The target is Grainyhead-like protein 3 from Percomorphaceae: MKRLYPDREQVSSAPSKHARREDPQRVLLYVRTHTEEVFDALMLSAPTLSGLRDAVSEKYGLQKDTIGKIYKKCKRGIFIHMDDNIIQHYTNQAAFLIEMSEVSNGQFQVTLIEV

The starting binder is an antibody Fv: VH: QVQLVQSGAEVKKPGSSVKVSCKASGGRYSIKDISWVRQAPGQGLEWMGWINSLLDQTNYAQKFQGRVIITADESSNTAYMELNSLKSEDTAVYYCAKNMEERIGNVLVPLPMSLGIWGQGTMVTVSS VL: DIVLTQTPLSLPVSLGDQASISCRSSQSLLNSNGNNYLHWYLQKPGQSPKLLIYKASNRFSGVPDRFSGSGSGTDFTLKISRVEAEDLGVYFCSQTIKEPTATFGAGTKLELK

Here is the predicted structure of the unmutated complex.
Amino acid sequence: MKRLYPDREQVSSAPSKHARREDPQRVLLYVRTHTEEVFDALMLSAPTLSGLRDAVSEKYGLQKDTIGKIYKKCKRGIFIHMDDNIIQHYTNQAAFLIEMSEVSNGQFQVTLIEV
Amino acid sequence: QVQLVQSGAEVKKPGSSVKVSCKASGGRYSIKDISWVRQAPGQGLEWMGWINSLLDQTNYAQKFQGRVIITADESSNTAYMELNSLKSEDTAVYYCAKNMEERIGNVLVPLPMSLGIWGQGTMVTVSS
Amino acid sequence: DIVLTQTPLSLPVSLGDQASISCRSSQSLLNSNGNNYLHWYLQKPGQSPKLLIYKASNRFSGVPDRFSGSGSGTDFTLKISRVEAEDLGVYFCSQTIKEPTATFGAGTKLELK
């Protein structure tokens, strides 16, 4: 039976002291598909799941509302639901394989595979 | 451009196992997603299962659950299908096949189980 | 379980004829995204199957435009406008509406009269 692993850990985000919005918190990721050799930058305008969805939509020309669940596959093989909490603590320029597939409900499932 | 080349024909006794290989070649290719389909002589096509090795995911048809093991080795661009506890009704040609890809926006996305590239087939005979 | 019923099982033709092959599904193959997850394959004698039509009406790469697919929901048709010798063989429909699984129809043999 195939099943995505449950989230291993949900760590509460540390609240920023008097959050400041004048410095946009842009998250930079490097992504490629399995058929590409070179990674591209994926710049999120906000450190949120919506920001990630927007960036994927813009980069690949997918309609935003057709991008369903977004997962991360960690190097240990564990799948994690991408959400605002994880993305807000993302401080690196990590490189991922990005896997996109159409699922039964007409949406694309997206998985970011740590490399 | 991508080709799937399968291992040669096999003759097996009932109760034994067979392991068929499927190597991808030509162009840039990762053995990411492979389905296995069999065809008994004079019969139709029967989907057995699928692997996505990037996601470490497999799915097997209920009929073969517990008897089939599908694996992949990305370093050699080779997928494998092992069928255990063979019976005479397992005599068939076994095909590996890869999902077609559609251009959606500016990216190629696999269309699950729409099989655009097929291996040449491997005859497995279980007899007597 | 989704059952695909192909008719006819054998279709004798003369070269140049129009041919029409039916595939009927026990359940709808229409997804809420507007796509029908029904595909057509041709298998010539001694060869592997080859994909012809995906998602009911889209020709796969390299497939001549004399092949066309139509239908929605539970009833689907493959048409060949002018049969050529290279078109002879067994045609299978296949459905993929649920999860990464597939089932196939029993096949329709297109053969010379």

The site spans target strands carrying K73, F79, E99 to E102, F108, T111 and I113, a helix ending at Y60, and nearby loops. CDR-H3 lies against Y60, L62, M100 and F108, CDR-H2 against F79, T111 and I113, and CDR-L1 near E102. Numbering is sequential along each chain, and residues not marked heavy or light belong to the target. All structures and effects on binding are computational predictions, not measurements. Each variant is compared with the parent, the best design up to that point.

Heavy I104V/N106R/V107I, in CDR-H3, is predicted to bind better than the starting design and becomes the parent. Heavy V104 still rests on L62 and F108, while heavy I107 extends its packing to T33. Heavy R106 keeps the backbone hydrogen bonds to K59 and Y60 and also reaches the backbone of E58. Arginine plausibly suits the exposed carbonyls at a helix end, although no edit is isolated.

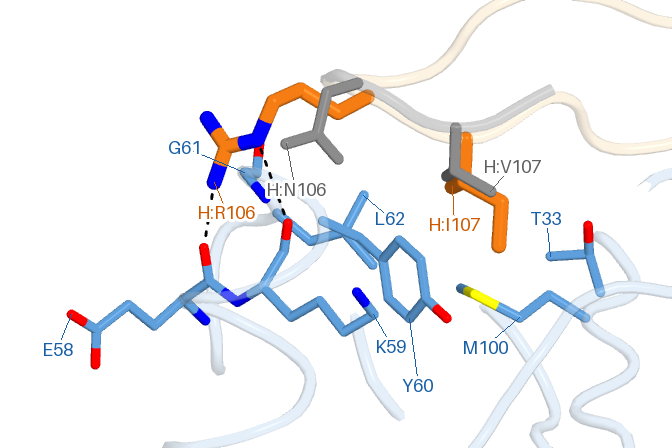
Heavy N106R/V107I beside target T33, E58 to L62 and M100, with old side chains gray, new ones orange and target residues blue. Here and below, any dashes link polar atoms that lie close in one sampled model; the discussion ignores those that don't recur across predictions.

Calculations indicate that heavy D33S/R106V strongly disfavors complex formation. No reliable pose emerges. Heavy D33 has no stable target contact in the parent, which casts suspicion on the valine, whose side chain cannot donate hydrogen bonds to the helix.

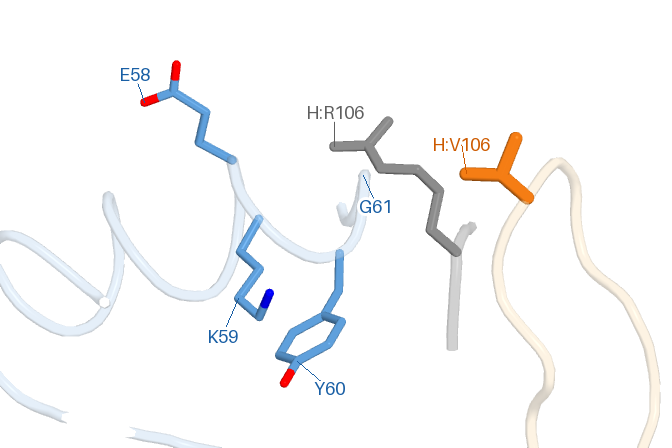
Heavy R106V, overlaid on the parent's pose, near target E58 to G61.

With heavy V104S/G105H and light Y37E, predicted binding is severely impaired. The pose is uncertain, so the parent offers the only clues. Serine removes nonpolar surface from L62 and F108, histidine may crowd G61, and glutamate replaces a hydrogen-bond donor to E102 with a like charge.

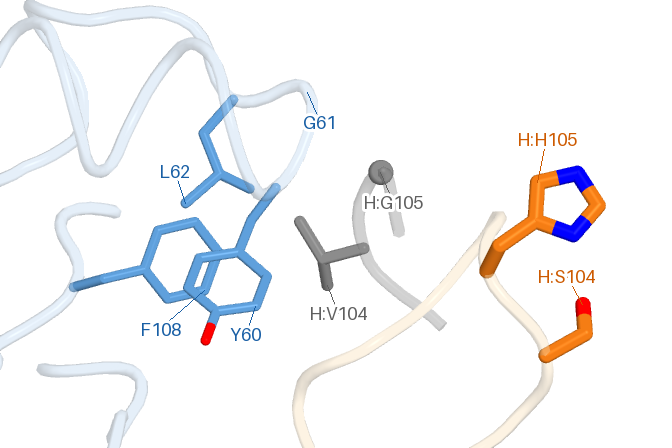
Heavy V104S/G105H, overlaid on the parent's pose, near target Y60 to L62 and F108.

Placed in the parent, heavy G105L/R106L appears highly unfavorable to modelled binding. Again the complex cannot be placed with confidence. Leucine gives up the arginine's polar reach, and losing the glycine may restrict the loop beside Y60.

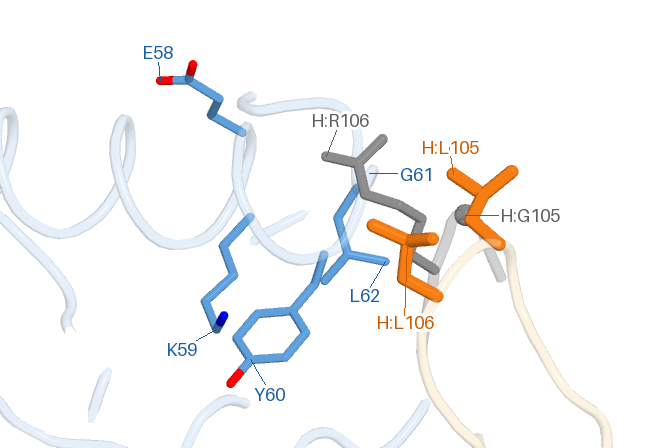
Heavy G105L/R106L near target E58 to L62.

The predicted consequence of heavy Y29M/L55K/L111M is weakened binding. Heavy K55, in CDR-H2, gains a salt bridge to E99 and loses I113, while both methionines give up marginal contacts. These mixed changes do not clearly explain the decline.

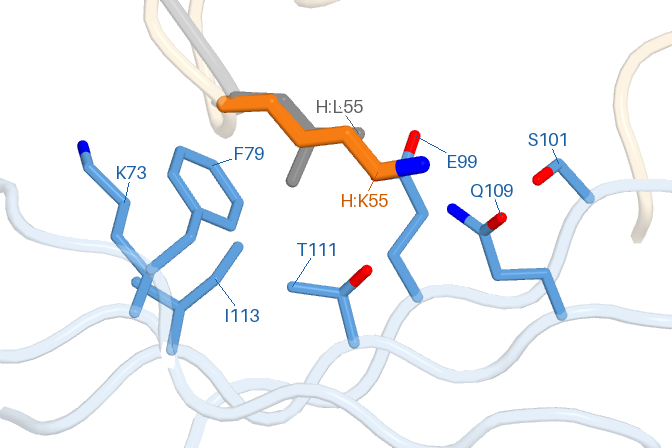
Heavy L55K near target F79, E99, T111 and I113.

Against the parent, heavy L54E/R106D/P112Y is predicted to be a far poorer binder. It has no dependable pose. The new carboxylates may be repelled by an already acidic surface, and tyrosine replaces a proline that could be shaping CDR-H3.

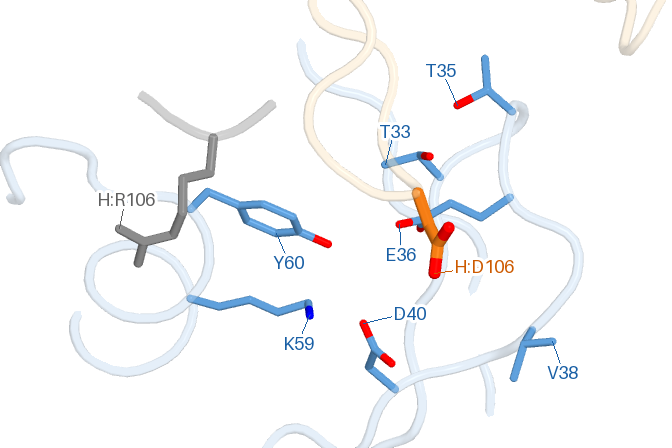
Heavy R106D, overlaid on the parent's pose, near target E36, D40, K59 and Y60.

Heavy L54N/G105L/P110G also fares far worse in the prediction. New contacts do form: heavy N54 hydrogen-bonds to E99, heavy L105 meets G61 and L62, and heavy G110 pairs with the backbone of M100 and E102. However, the pose shifts, heavy position 54 loses its backbone bond to K73, and heavy L55 leaves F79, which may outweigh the gains.

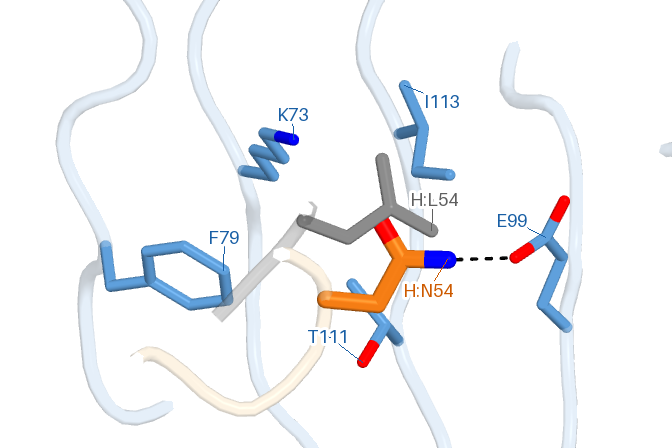
Heavy L54N near target K73, F79, E99 and T111, with the parent overlaid on the new pose.

Heavy K32Y/E102K/V104L is calculated to disfavor the complex. Heavy K102 ends a like-charge encounter with target E102, but heavy Y32 forfeits the salt bridge to E99. Heavy L104 keeps its partners, whereas heavy R106 trades its bonds to E58 and Y60 for salt bridges with E36 and D40, suggesting a displaced loop tip.

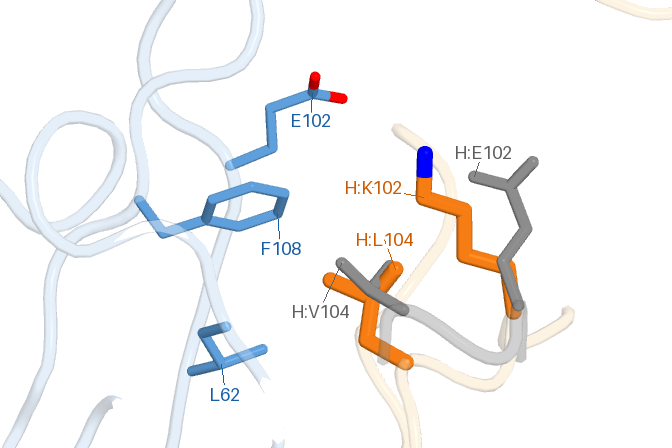
Heavy E102K/V104L near target L62, E102 and F108.

Predicted binding improves with heavy E102I/P110T, which becomes the parent. Isoleucine removes the acid facing target E102 without making a stable contact itself. Heavy T110, unlike proline, has a backbone NH to donate; it pairs with the backbone of M100 and E102 and also hydrogen-bonds to E99. Charge relief and strand pairing may both contribute, despite a lost salt bridge between heavy R28 and E37.

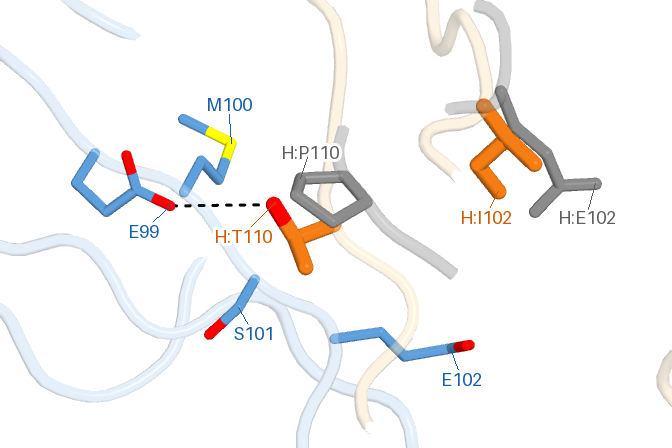
Heavy E102I/P110T near target E99 to E102.

In this parent, heavy L54I/L55R seems inconsequential for predicted binding and is not retained. Heavy I54 bonds to the K73 backbone and packs against T111, while heavy R55 lies on Y71, F79 and Q109. Heavy D56 loses its salt bridge to K73, so the exchange appears roughly even.

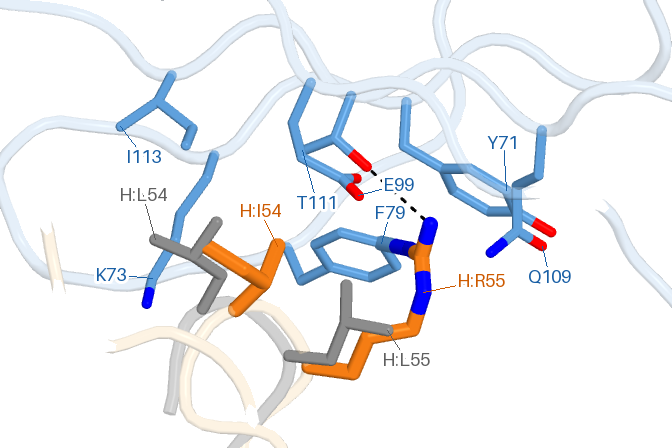
Heavy L54I/L55R near target Y71, K73, F79, Q109 and T111, with the parent overlaid on the new pose.

Heavy L54I/L55R/D56G weakens computed binding. Only the glycine distinguishes it from the preceding variant, which implicates that edit. Since the K73 salt bridge is absent from both, a looser CDR-H2 is the likelier cause; consistent with this, heavy R55 now packs only against F79.

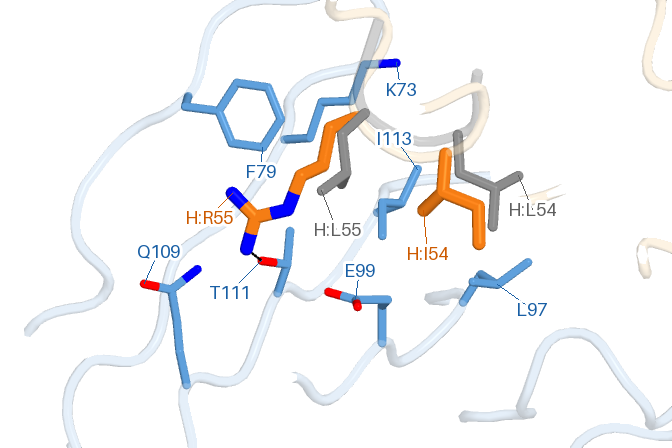
Heavy L54I/L55R near target K73, F79, E99 and I113.

Heavy D56S/V104M with light N35F is predicted to leave a much poorer binder. Serine loses K73, and phenylalanine finds no stable partner. Heavy M104 still meets L62 and F108, but heavy R106 turns from the E58 and K59 backbone toward E36 and D40. A similar movement accompanies heavy V104L, hinting that longer side chains here displace the loop.

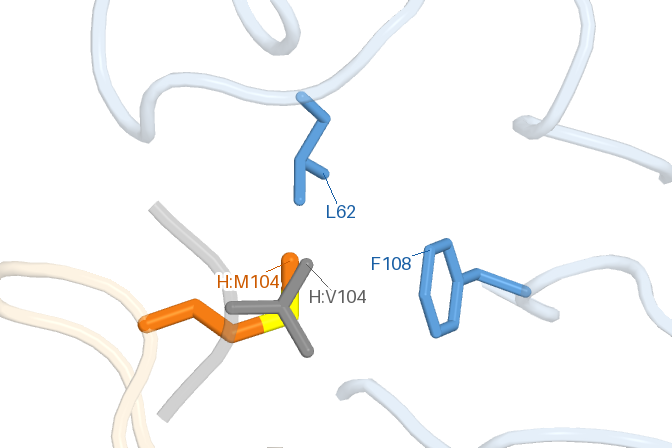
Heavy V104M near target L62 and F108.

Heavy L54I/L55R/M113L is modelled as better and becomes the parent. Heavy I54 packs on T111 and I113, heavy R55 lies on F79 and Q109 and hydrogen-bonds to T111, and heavy S53 bonds to the K73 backbone, while heavy K32 loses E99. Because the CDR-H2 pair alone is neutral, heavy M113L appears to tip the balance. It has no stable target contact, so it may act through the conformation of CDR-H3.

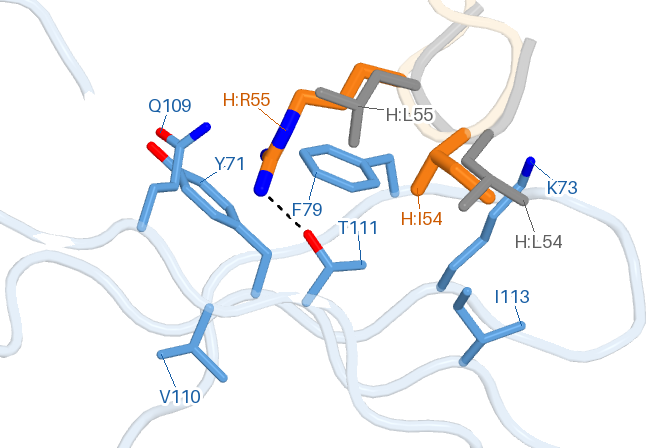
Heavy L54I/L55R near target K73, F79, Q109, T111 and I113, with the previous parent overlaid on the new pose.

Calculations indicate that heavy R55Y/R106Y with light Y37R strongly disfavors complex formation. Heavy Y55 preserves the F79 and T111 contacts, but heavy Y106 loses the backbone bonds to E58 and K59. Light R37 loses the hydrogen bond to E102 despite its complementary charge. The latter two edits are the more likely causes.

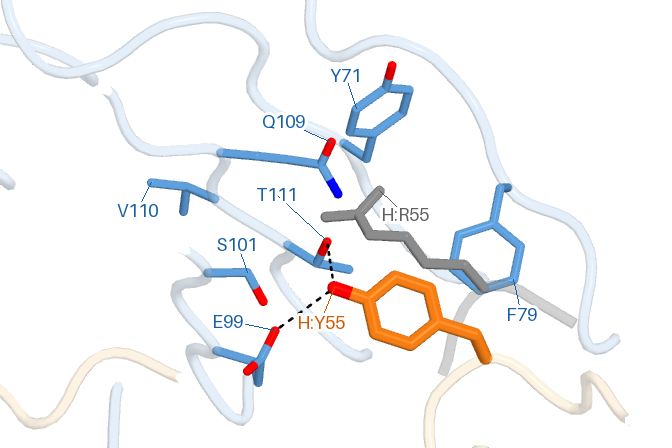
Heavy R55Y near target F79, Q109 and T111.

With heavy R28W/L108G, predicted binding is essentially unchanged, and the parent stands. In CDR-H1, tryptophan still packs on E37 but gives up the salt bridge and the bond to the E36 backbone, while heavy K32 regains E99. Heavy position 108 only grazes the target with either residue, so both positions appear tolerant.

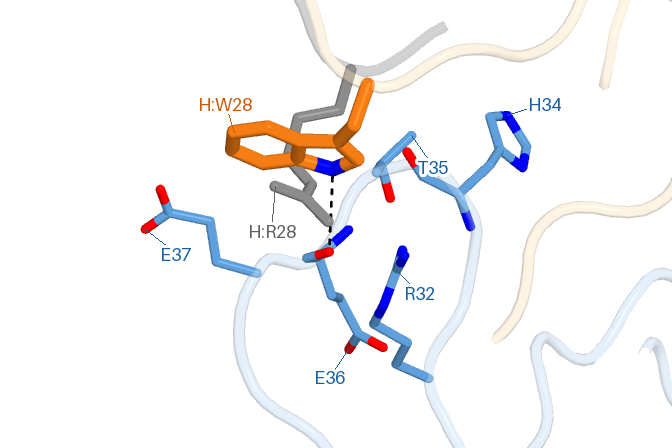
Heavy R28W near target T35 to E37, with the parent overlaid on the new pose.

Placed in the parent, heavy K32S/I107T with light N33L appears highly unfavorable to modelled binding. Heavy K32 is only marginally engaged beforehand, and light L33 keeps the contact with G106. The clearest loss is at heavy position 107, where the smaller, polar threonine no longer reaches T33 or L62.

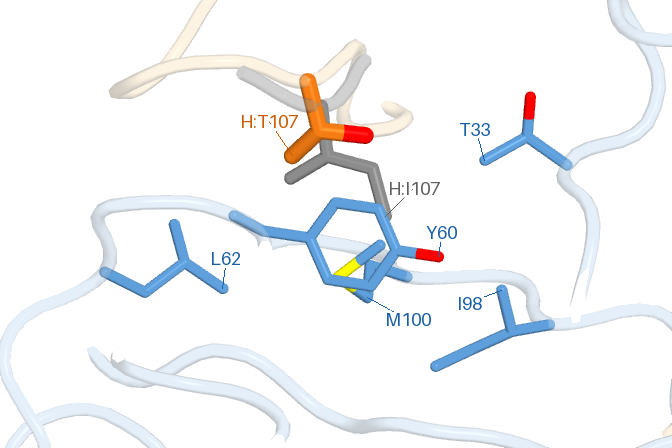
Heavy I107T near target T33, Y60, L62 and M100.

The best design overall carries heavy L54I/L55R/E102I/I104V/N106R/V107I/P110T/M113L and is predicted, with a confident interface, to bind far better than the start: VH: QVQLVQSGAEVKKPGSSVKVSCKASGGRYSIKDISWVRQAPGQGLEWMGWINSIRDQTNYAQKFQGRVIITADESSNTAYMELNSLKSEDTAVYYCAKNMEIRVGRILVTLPLSLGIWGQGTMVTVSS VL: DIVLTQTPLSLPVSLGDQASISCRSSQSLLNSNGNNYLHWYLQKPGQSPKLLIYKASNRFSGVPDRFSGSGSGTDFTLKISRVEAEDLGVYFCSQTIKEPTATFGAGTKLELK

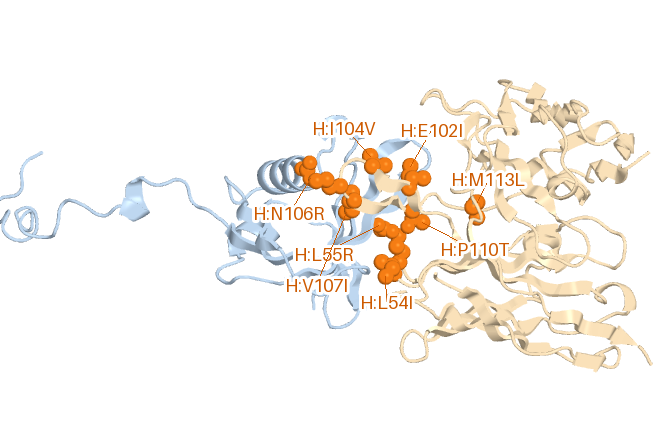
The final complex, with the target pale blue, the binder pale orange and side chains that differ from the start as orange spheres.

Although most edits are tested only in combination, the predictions favor an interface centered on CDR-H3. It calls for a compact nonpolar residue at heavy 104 against L62 and F108, glycine at heavy 105, and arginine at heavy 106 to reach the helix backbone. Isoleucine at heavy 107 and valine at heavy 109 cover the surface around M100, threonine at heavy 110 pairs with that strand, and an uncharged heavy 102 avoids repulsion. In support, the predictions favor a nonpolar heavy 54, a long side chain at heavy 55 over F79, aspartate at heavy 56, leucine at heavy 113, and light Y37 as a donor to E102. Best avoided are added acids facing the target, bulk at heavy 104 or 105, polarity at heavy 104 or 107, glycine at heavy 56, and edits that pull heavy R106 from the helix, even when new salt bridges result.